# Designing a minibinder for a Pedobacter helix-turn-helix protein

The target is an HTH cro/C1-type domain-containing protein from Pedobacter, possibly a single domain of the full protein.

Target sequence: MSRAKNDQNSEHIKQVLKLVGERIRSLREAKGERNYEKFAFKHDLNRTQLWRYENGEDLNFSSLLKVLSALDISLAEFFSEGFDQPTK

The binder is a helical miniprotein of 72 residues.

Starting design: MSEEIRSKLKWLAEIAGGANEEVIDEVERILAEGGDDVEERLLSISDNYSSPELIMAAAAVVSIRRELRRAS

Here is the predicted structure of the unmutated complex.
């Protein structure tokens, strides 16, 4: 029981982190920064960590804010799209 | 309006695996107050909650507020 409930929580968390990573990558690419290594270097971000975030790995909130600053987007704007639950 | 907001926040809390309604309410309060220091205030509470909880709460609150602006 407790293991199944923990697995469900972990799955939900992974889904949200995947959405976060996908939006980070989409925004970076929309800015014409298709090379994530050059983007990371340009903004003093660790390129291995950036790759992990874009692929849905855990990131802490302060790291998210650093990435959003590099993308030149506010927190409110970042979460305004791509996080709506589709009804169908 | 308050009921609709809480319904959507409850759905997001379910996908976060039971994220505490307290963190959702606190993030909602911070975002509703607004200002240039919203991110600093979110950081000030970030050690009180897990990062996934805070991220989920922020995503939920922003999404709901956007829907409310569209409805008004």
């Amino acid at each position: 029981m407790s293991r199944a409930k923990n697995d469900q929580n972990s799955e939900h968390i992974k889904q949200v982190l995947k959405l976060v990573g996908e939006r980070i990558r989409s925004l970076r690419e929309a800015k014409g920064e298709r090379n994530y290594e050059k983007f990371a270097f340009k903004h003093d971000l660790n390129r291995t960590q950036l790759w992990r975030y874009e692929n849905g790995e855990d990131l802490n909130f302060s790291s998210l804010l650093k990435v959003l600053s590099a993308l030149d987007i506010s927190l409110a704007e970042f979460f305004s799209e791509g996080f709506d639950q589709p009804t169908k | 309006m308050s009921e609709e907001i809480r319904s959507k926040l409850k759905w997001l809390a379910e996908i976060a695996g039971g994220a505490n309604e307290e963190v959702i309410d606190e993030v909602e309060r911070i975002l509703a107050e607004g200002g240039d220091d919203v991110e600093e205030r979110l950081l000030s509470i970030s050690d009180n909650y897990s990062s996934p909880e805070l991220i989920m709460a922020a995503a939920a609150v922003v999404s709901i507020r956007r829907e409310l602006r569209r409805a008004s």

The site spans the target's helical stretch around H12 and V16, the region from N60 to L65, and the segment from L75 into the tail at Q85. All structures and changes in binding here are computed predictions, with nothing measured in a lab. Each mutant changes one binder residue in the best design so far and is compared with that design.

## Mutant 1

What follows from S to Q at position 63? This serine, in binder helix 4, grazes target F79 and F83.

Result: The mutant underperforms by a wide margin in silico and is dropped. It has no reliable predicted pose, so its contacts are unknown. Glutamine may be too long to fit beside these rings.

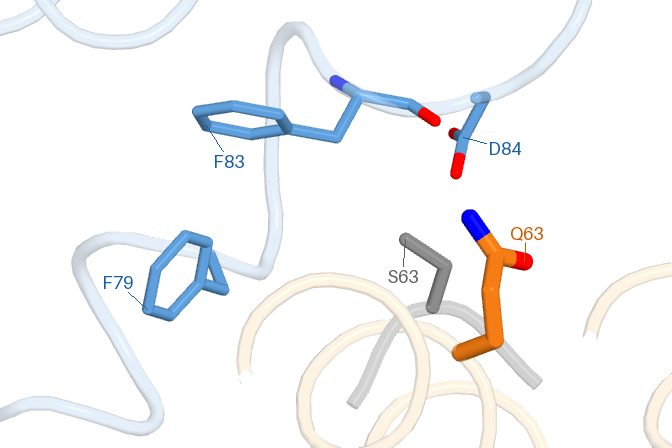
S to Q at position 63, overlaid on the earlier design's pose near target F79, F83 and D84, with the old side chain gray, the new one orange and target residues blue. Each close-up shows one of several predicted models, with close polar atoms joined by dashes; the discussion ignores those that don't recur across predictions.

## Mutant 2

How does L to W at position 43 fare? The leucine, in helix 3, rests against target S62 and L65.

Result: It underperforms in silico, and leucine stays. The binder cannot be placed with confidence, perhaps because the bulky indole crowds the interface.

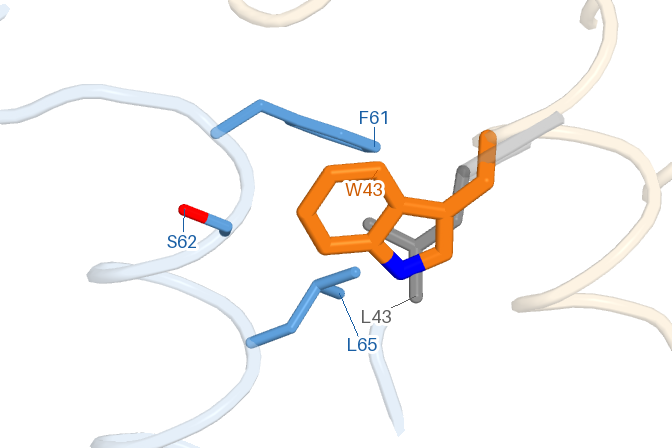
L to W at position 43, with target F61, S62 and L65.

## Mutant 3

What about G to S at position 17? This helix 1 glycine lightly brushes target N9 and H12.

Result: The mutant strongly outperforms the start in silico and becomes the best design so far. Serine itself only skims target N9. Elsewhere, binder K8 gains a salt bridge to target D84, binder L12 meets that same aspartate, and binder S63 hydrogen-bonds to the target's F79 backbone. The benefit seems indirect: replacing flexible glycine may steady or reseat helix 1.

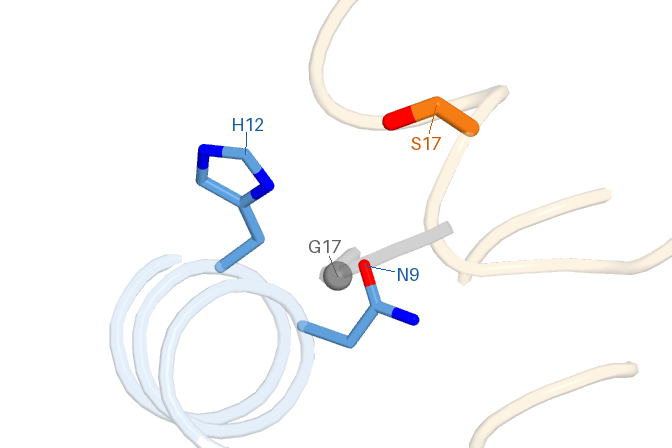
G to S at position 17, with the old binder overlaid on the new pose near target N9 and H12.

## Mutant 4

What does L to Y at position 12 do? The leucine, in helix 1, lies against target D84.

Result: Tyrosine underperforms in silico and is not kept. It hydrogen-bonds to target D84, and binder E67 no longer sits near that like charge. Both changes look helpful, so the contacts do not explain the outcome.

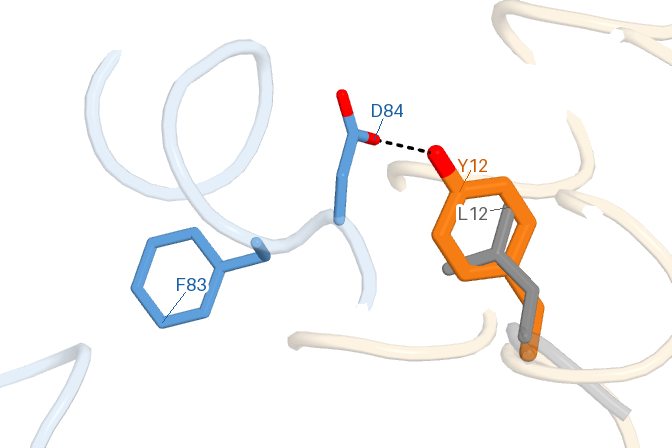
L to Y at position 12, with target F83 and D84.

## Mutant 5

How does W to I at position 11 compare? This helix 1 tryptophan contacts target Q15, D84, Q85 and P86 and hydrogen-bonds to the F83 backbone.

Result: In silico, the mutant underperforms badly, so tryptophan stays. Isoleucine hardly reaches target F83, and binder E39 loses its hold on target L75, although binder L43 gains contact with target F61. A smaller side chain probably cannot replace the ring's broad surface or its hydrogen-bond donor.

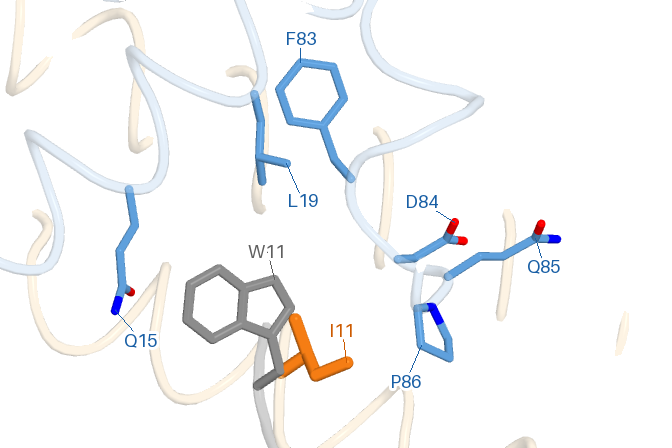
W to I at position 11, with target Q15, L19, F83, D84, Q85 and P86.

## Mutant 6

What comes of G to A at position 18? The glycine, in helix 1, makes only glancing contact with target N9.

Result: Alanine outperforms glycine in silico and joins S17 in the best design so far. It nestles against target N9 and H12. Its methyl group likely fills a small gap while favoring the helix.

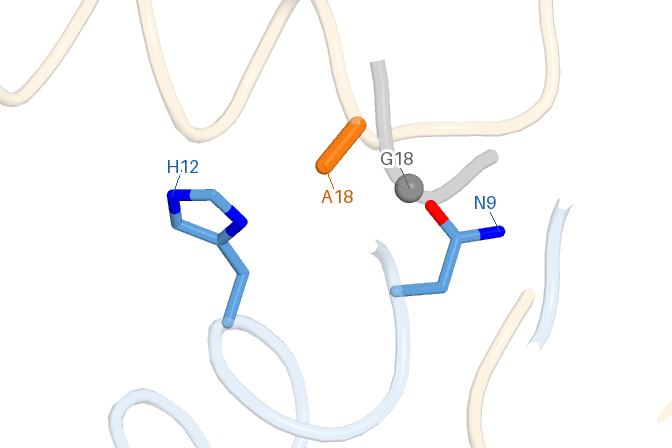
G to A at position 18, with target N9 and H12.

## Mutant 7

What happens with I to V at position 15? This helix 1 isoleucine sits at the fringe of target H12, V16 and F83.

Result: The two perform alike in silico, and isoleucine stays. Valine settles against target V16, while binder P52 loses target I13. These small shifts may cancel.

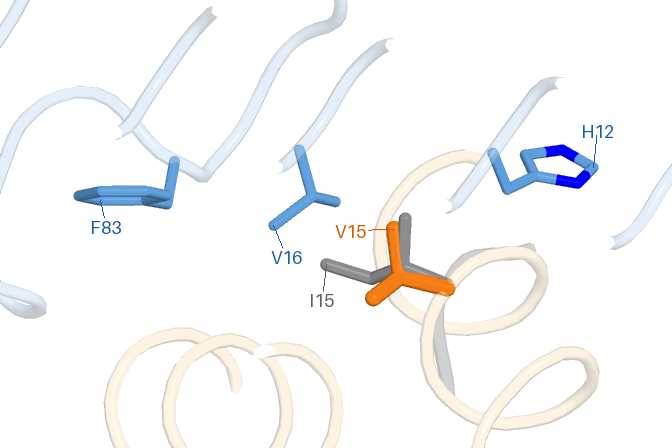
I to V at position 15, with target H12, V16 and F83.

## Mutant 8

How does E to N at position 14 turn out? The glutamate, in helix 1, leans on target H12.

Result: The mutant is about level in silico and is not adopted. Asparagine keeps the contact, binder S17 gains a hydrogen bond to target K5, and binder P52 leaves target I13. A negative charge seems unnecessary here.

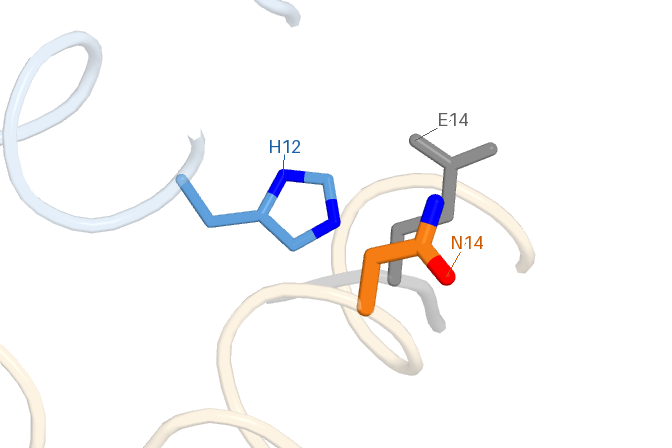
E to N at position 14, with target H12.

## Mutant 9

What is the effect of A to M at position 19? This loop alanine has no lasting contact with the target.

Result: Methionine underperforms in silico and is discarded. It also makes no stable contact, though binder I55 now meets target L64. The contacts leave the decline unexplained.

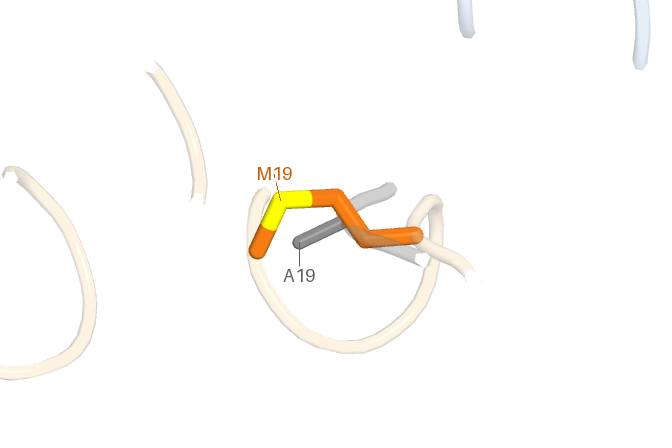
A to M at position 19, with no target residue near enough to draw.

## Mutant 10

What about K to Y at position 8? The lysine, in helix 1, lies along target D84 and forms a salt bridge with it.

Result: The mutant underperforms sharply in silico, and lysine stays. Tyrosine still touches target D84, but the salt bridge disappears, as does binder L12's contact there. Binder W11 and I55 pick up target V16 and L59, respectively, which apparently cannot make up for the lost charge pair.

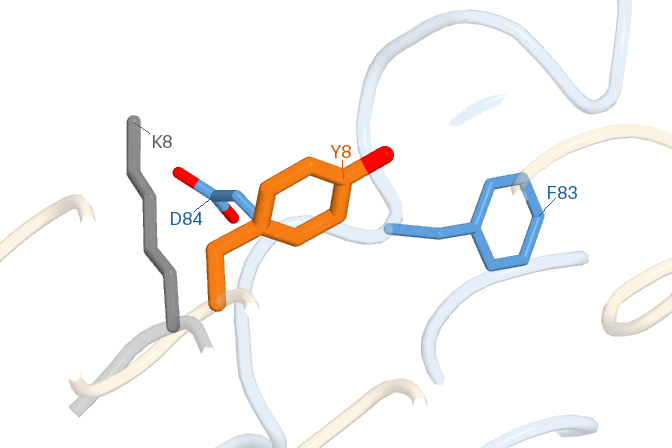
K to Y at position 8, with target F83 and D84.

## Mutant 11

How does L to Y at position 42 fare? This helix 3 leucine sits against target F61 and L75.

Result: In silico it underperforms, so it is set aside. Tyrosine keeps both partners, but binder E39 loses target L65 and binder P52 loses target I13. The larger, more polar side chain may nudge the binder out of position.

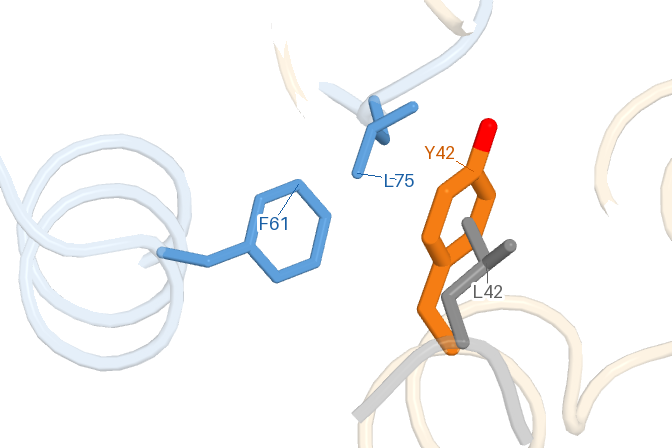
L to Y at position 42, with target F61 and L75.

## Mutant 12

What follows from A to S at position 19? The loop alanine stays clear of the target.

Result: Serine roughly ties in silico, and alanine remains. It makes no lasting contact either, while binder I15 gains target V16. Given the methionine result, this loop may prefer small residues.

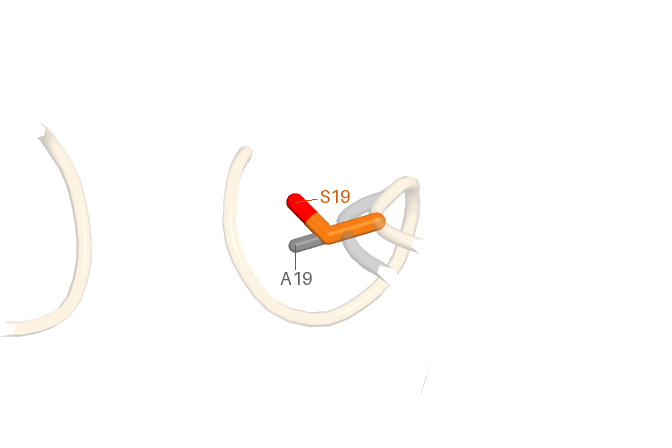
A to S at position 19, with no target residue near enough to draw.

## Mutant 13

What does R to K at position 66 do? The arginine, in helix 4, rests on target S80.

Result: Little changes in silico, so arginine stays. Lysine keeps that contact and hydrogen-bonds to the target's S80 backbone, while binder P52 loses target I13. Either long, positive side chain seems to serve.

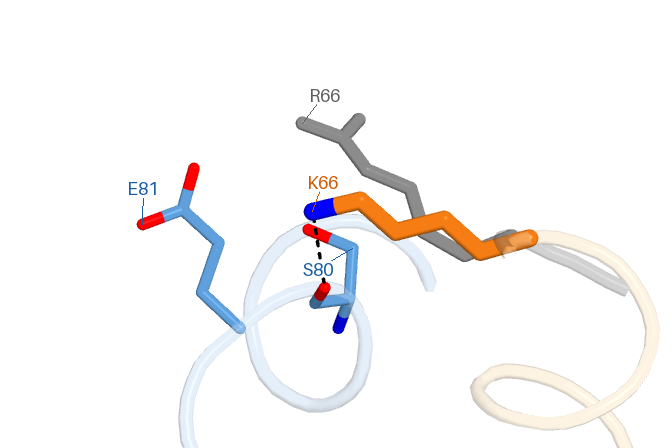
R to K at position 66, with target S80 and E81.

## Mutant 14

How does E to V at position 22 compare? This helix 2 glutamate has no persistent target partner.

Result: The mutant performs about equally in silico and is not kept. Valine finds no partner either, consistent with a position outside the interface. Binder S63 loses its hydrogen bond to target F79 at no evident cost.

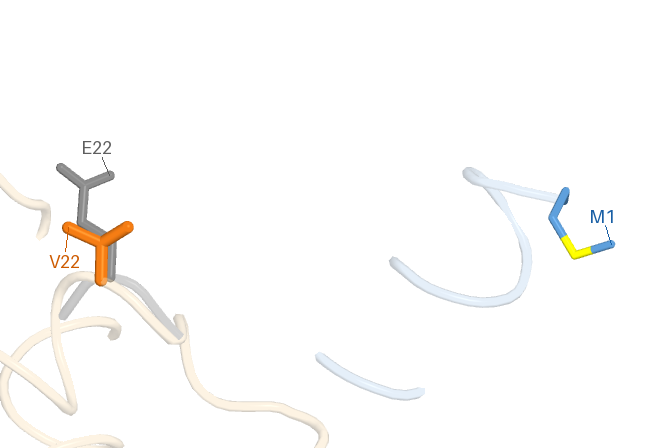
E to V at position 22, with target M1.

## Mutant 15

What happens with M to I at position 56? The methionine, in helix 4, contacts target H12, I13 and V16.

Result: This mutant outperforms the best design so far in silico and replaces it. Isoleucine keeps target I13 and V16, while binder I15 now engages target H12 and V16. Binder S46 gains target F61, and binder I55 loses target L17. A shorter, branched side chain may let its neighbors settle closer.

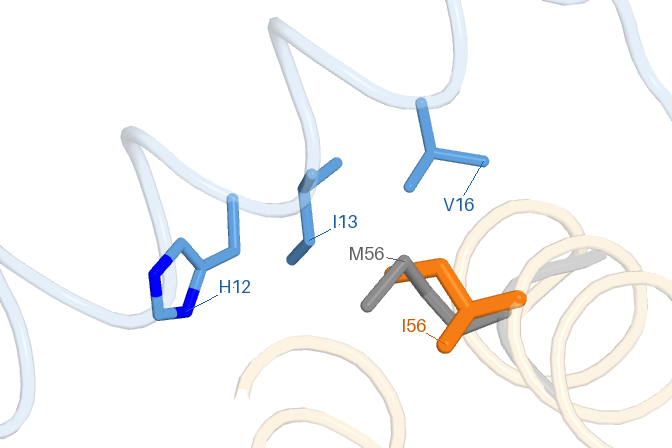
M to I at position 56, with target H12, I13 and V16.

## Mutant 16

What comes of A to G at position 59? This helix 4 alanine tucks against target F79 and F83.

Result: Glycine underperforms heavily in silico, and alanine stays. Only a faint contact with target F79 survives, while binder I55 loses target F79 and binder V62 loses target S80. Removing the methyl probably leaves a cavity and loosens the helix.

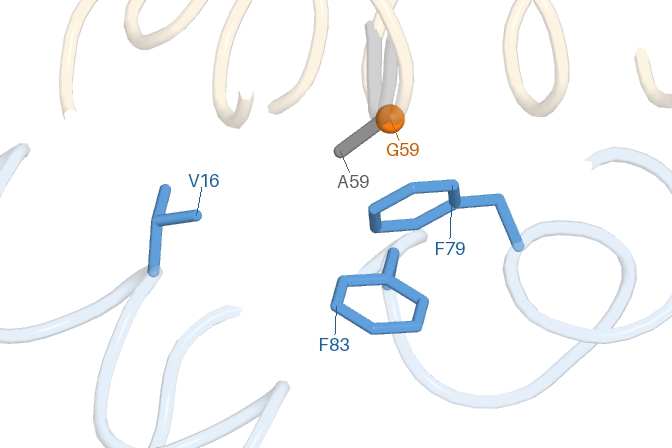
A to G at position 59, with target V16, F79 and F83.

## Mutant 17

How does W to E at position 11 turn out? The tryptophan spans target Q15 and D84 to P86, with a hydrogen bond to the F83 backbone.

Result: The mutant underperforms by a large margin in silico and is dropped. Glutamate holds no stable contact. Binder L12, I15 and E39 lose target D84, H12 and L75, respectively, though binder I55 regains target L17. As with isoleucine, losing the ring is the likely cause, and repulsion from target D84 may contribute.

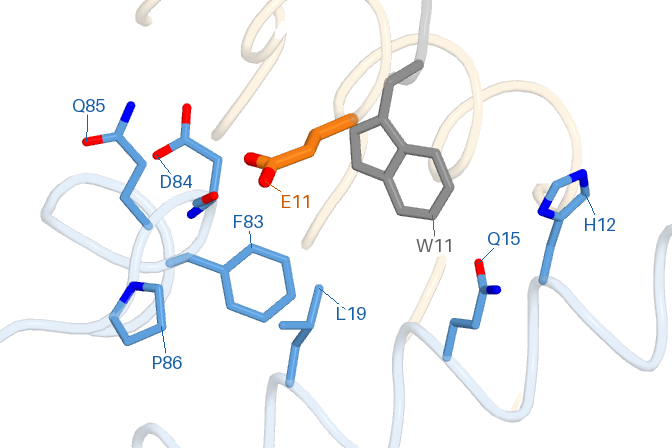
W to E at position 11, with target H12, Q15, L19, F83, D84, Q85 and P86.

## The final design

The overall best is mutant 15, which carries G to S at position 17, G to A at position 18 and M to I at position 56. It far outperforms the start in silico, with a confidently predicted interface.

Final design: MSEEIRSKLKWLAEIASAANEEVIDEVERILAEGGDDVEERLLSISDNYSSPELIIAAAAVVSIRRELRRAS

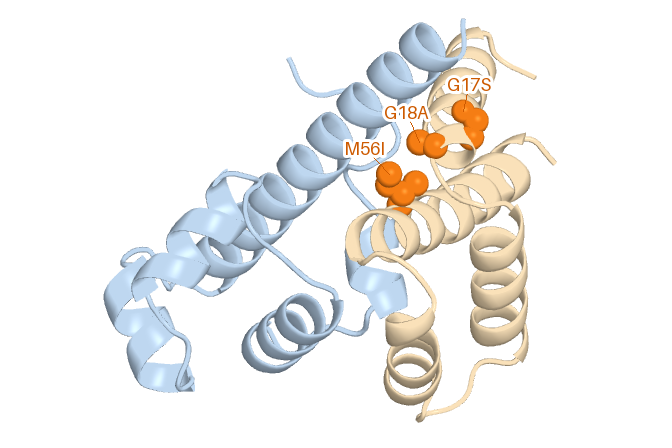
The whole final complex, with the target pale blue, the binder pale orange and side chains that differ from the start as orange spheres.

## What this target wants

At the target's tail, the predictions favor tryptophan at binder position 11, for its broad ring and backbone hydrogen bond, and a positive lysine at position 8, facing target D84. Near target N9 and H12, they favor serine at binder position 17 and alanine at 18 over glycine.

The target's hydrophobic face appears to suit closely fitted aliphatic side chains: binder L42 and L43 around target F61 and L65, I56 against target I13 and V16, and A59 against target F79 and F83. Binder L54, I55, A58 and V62 also line this face but are untested.

Binder positions 14, 15, 22 and 66 tolerate the substitutions tried. The predictions argue against aromatic rings at binder positions 8, 12, 42 and 43, glutamine in place of the small serine at 63, methionine at 19, glycine at 59, and giving up the tryptophan at 11.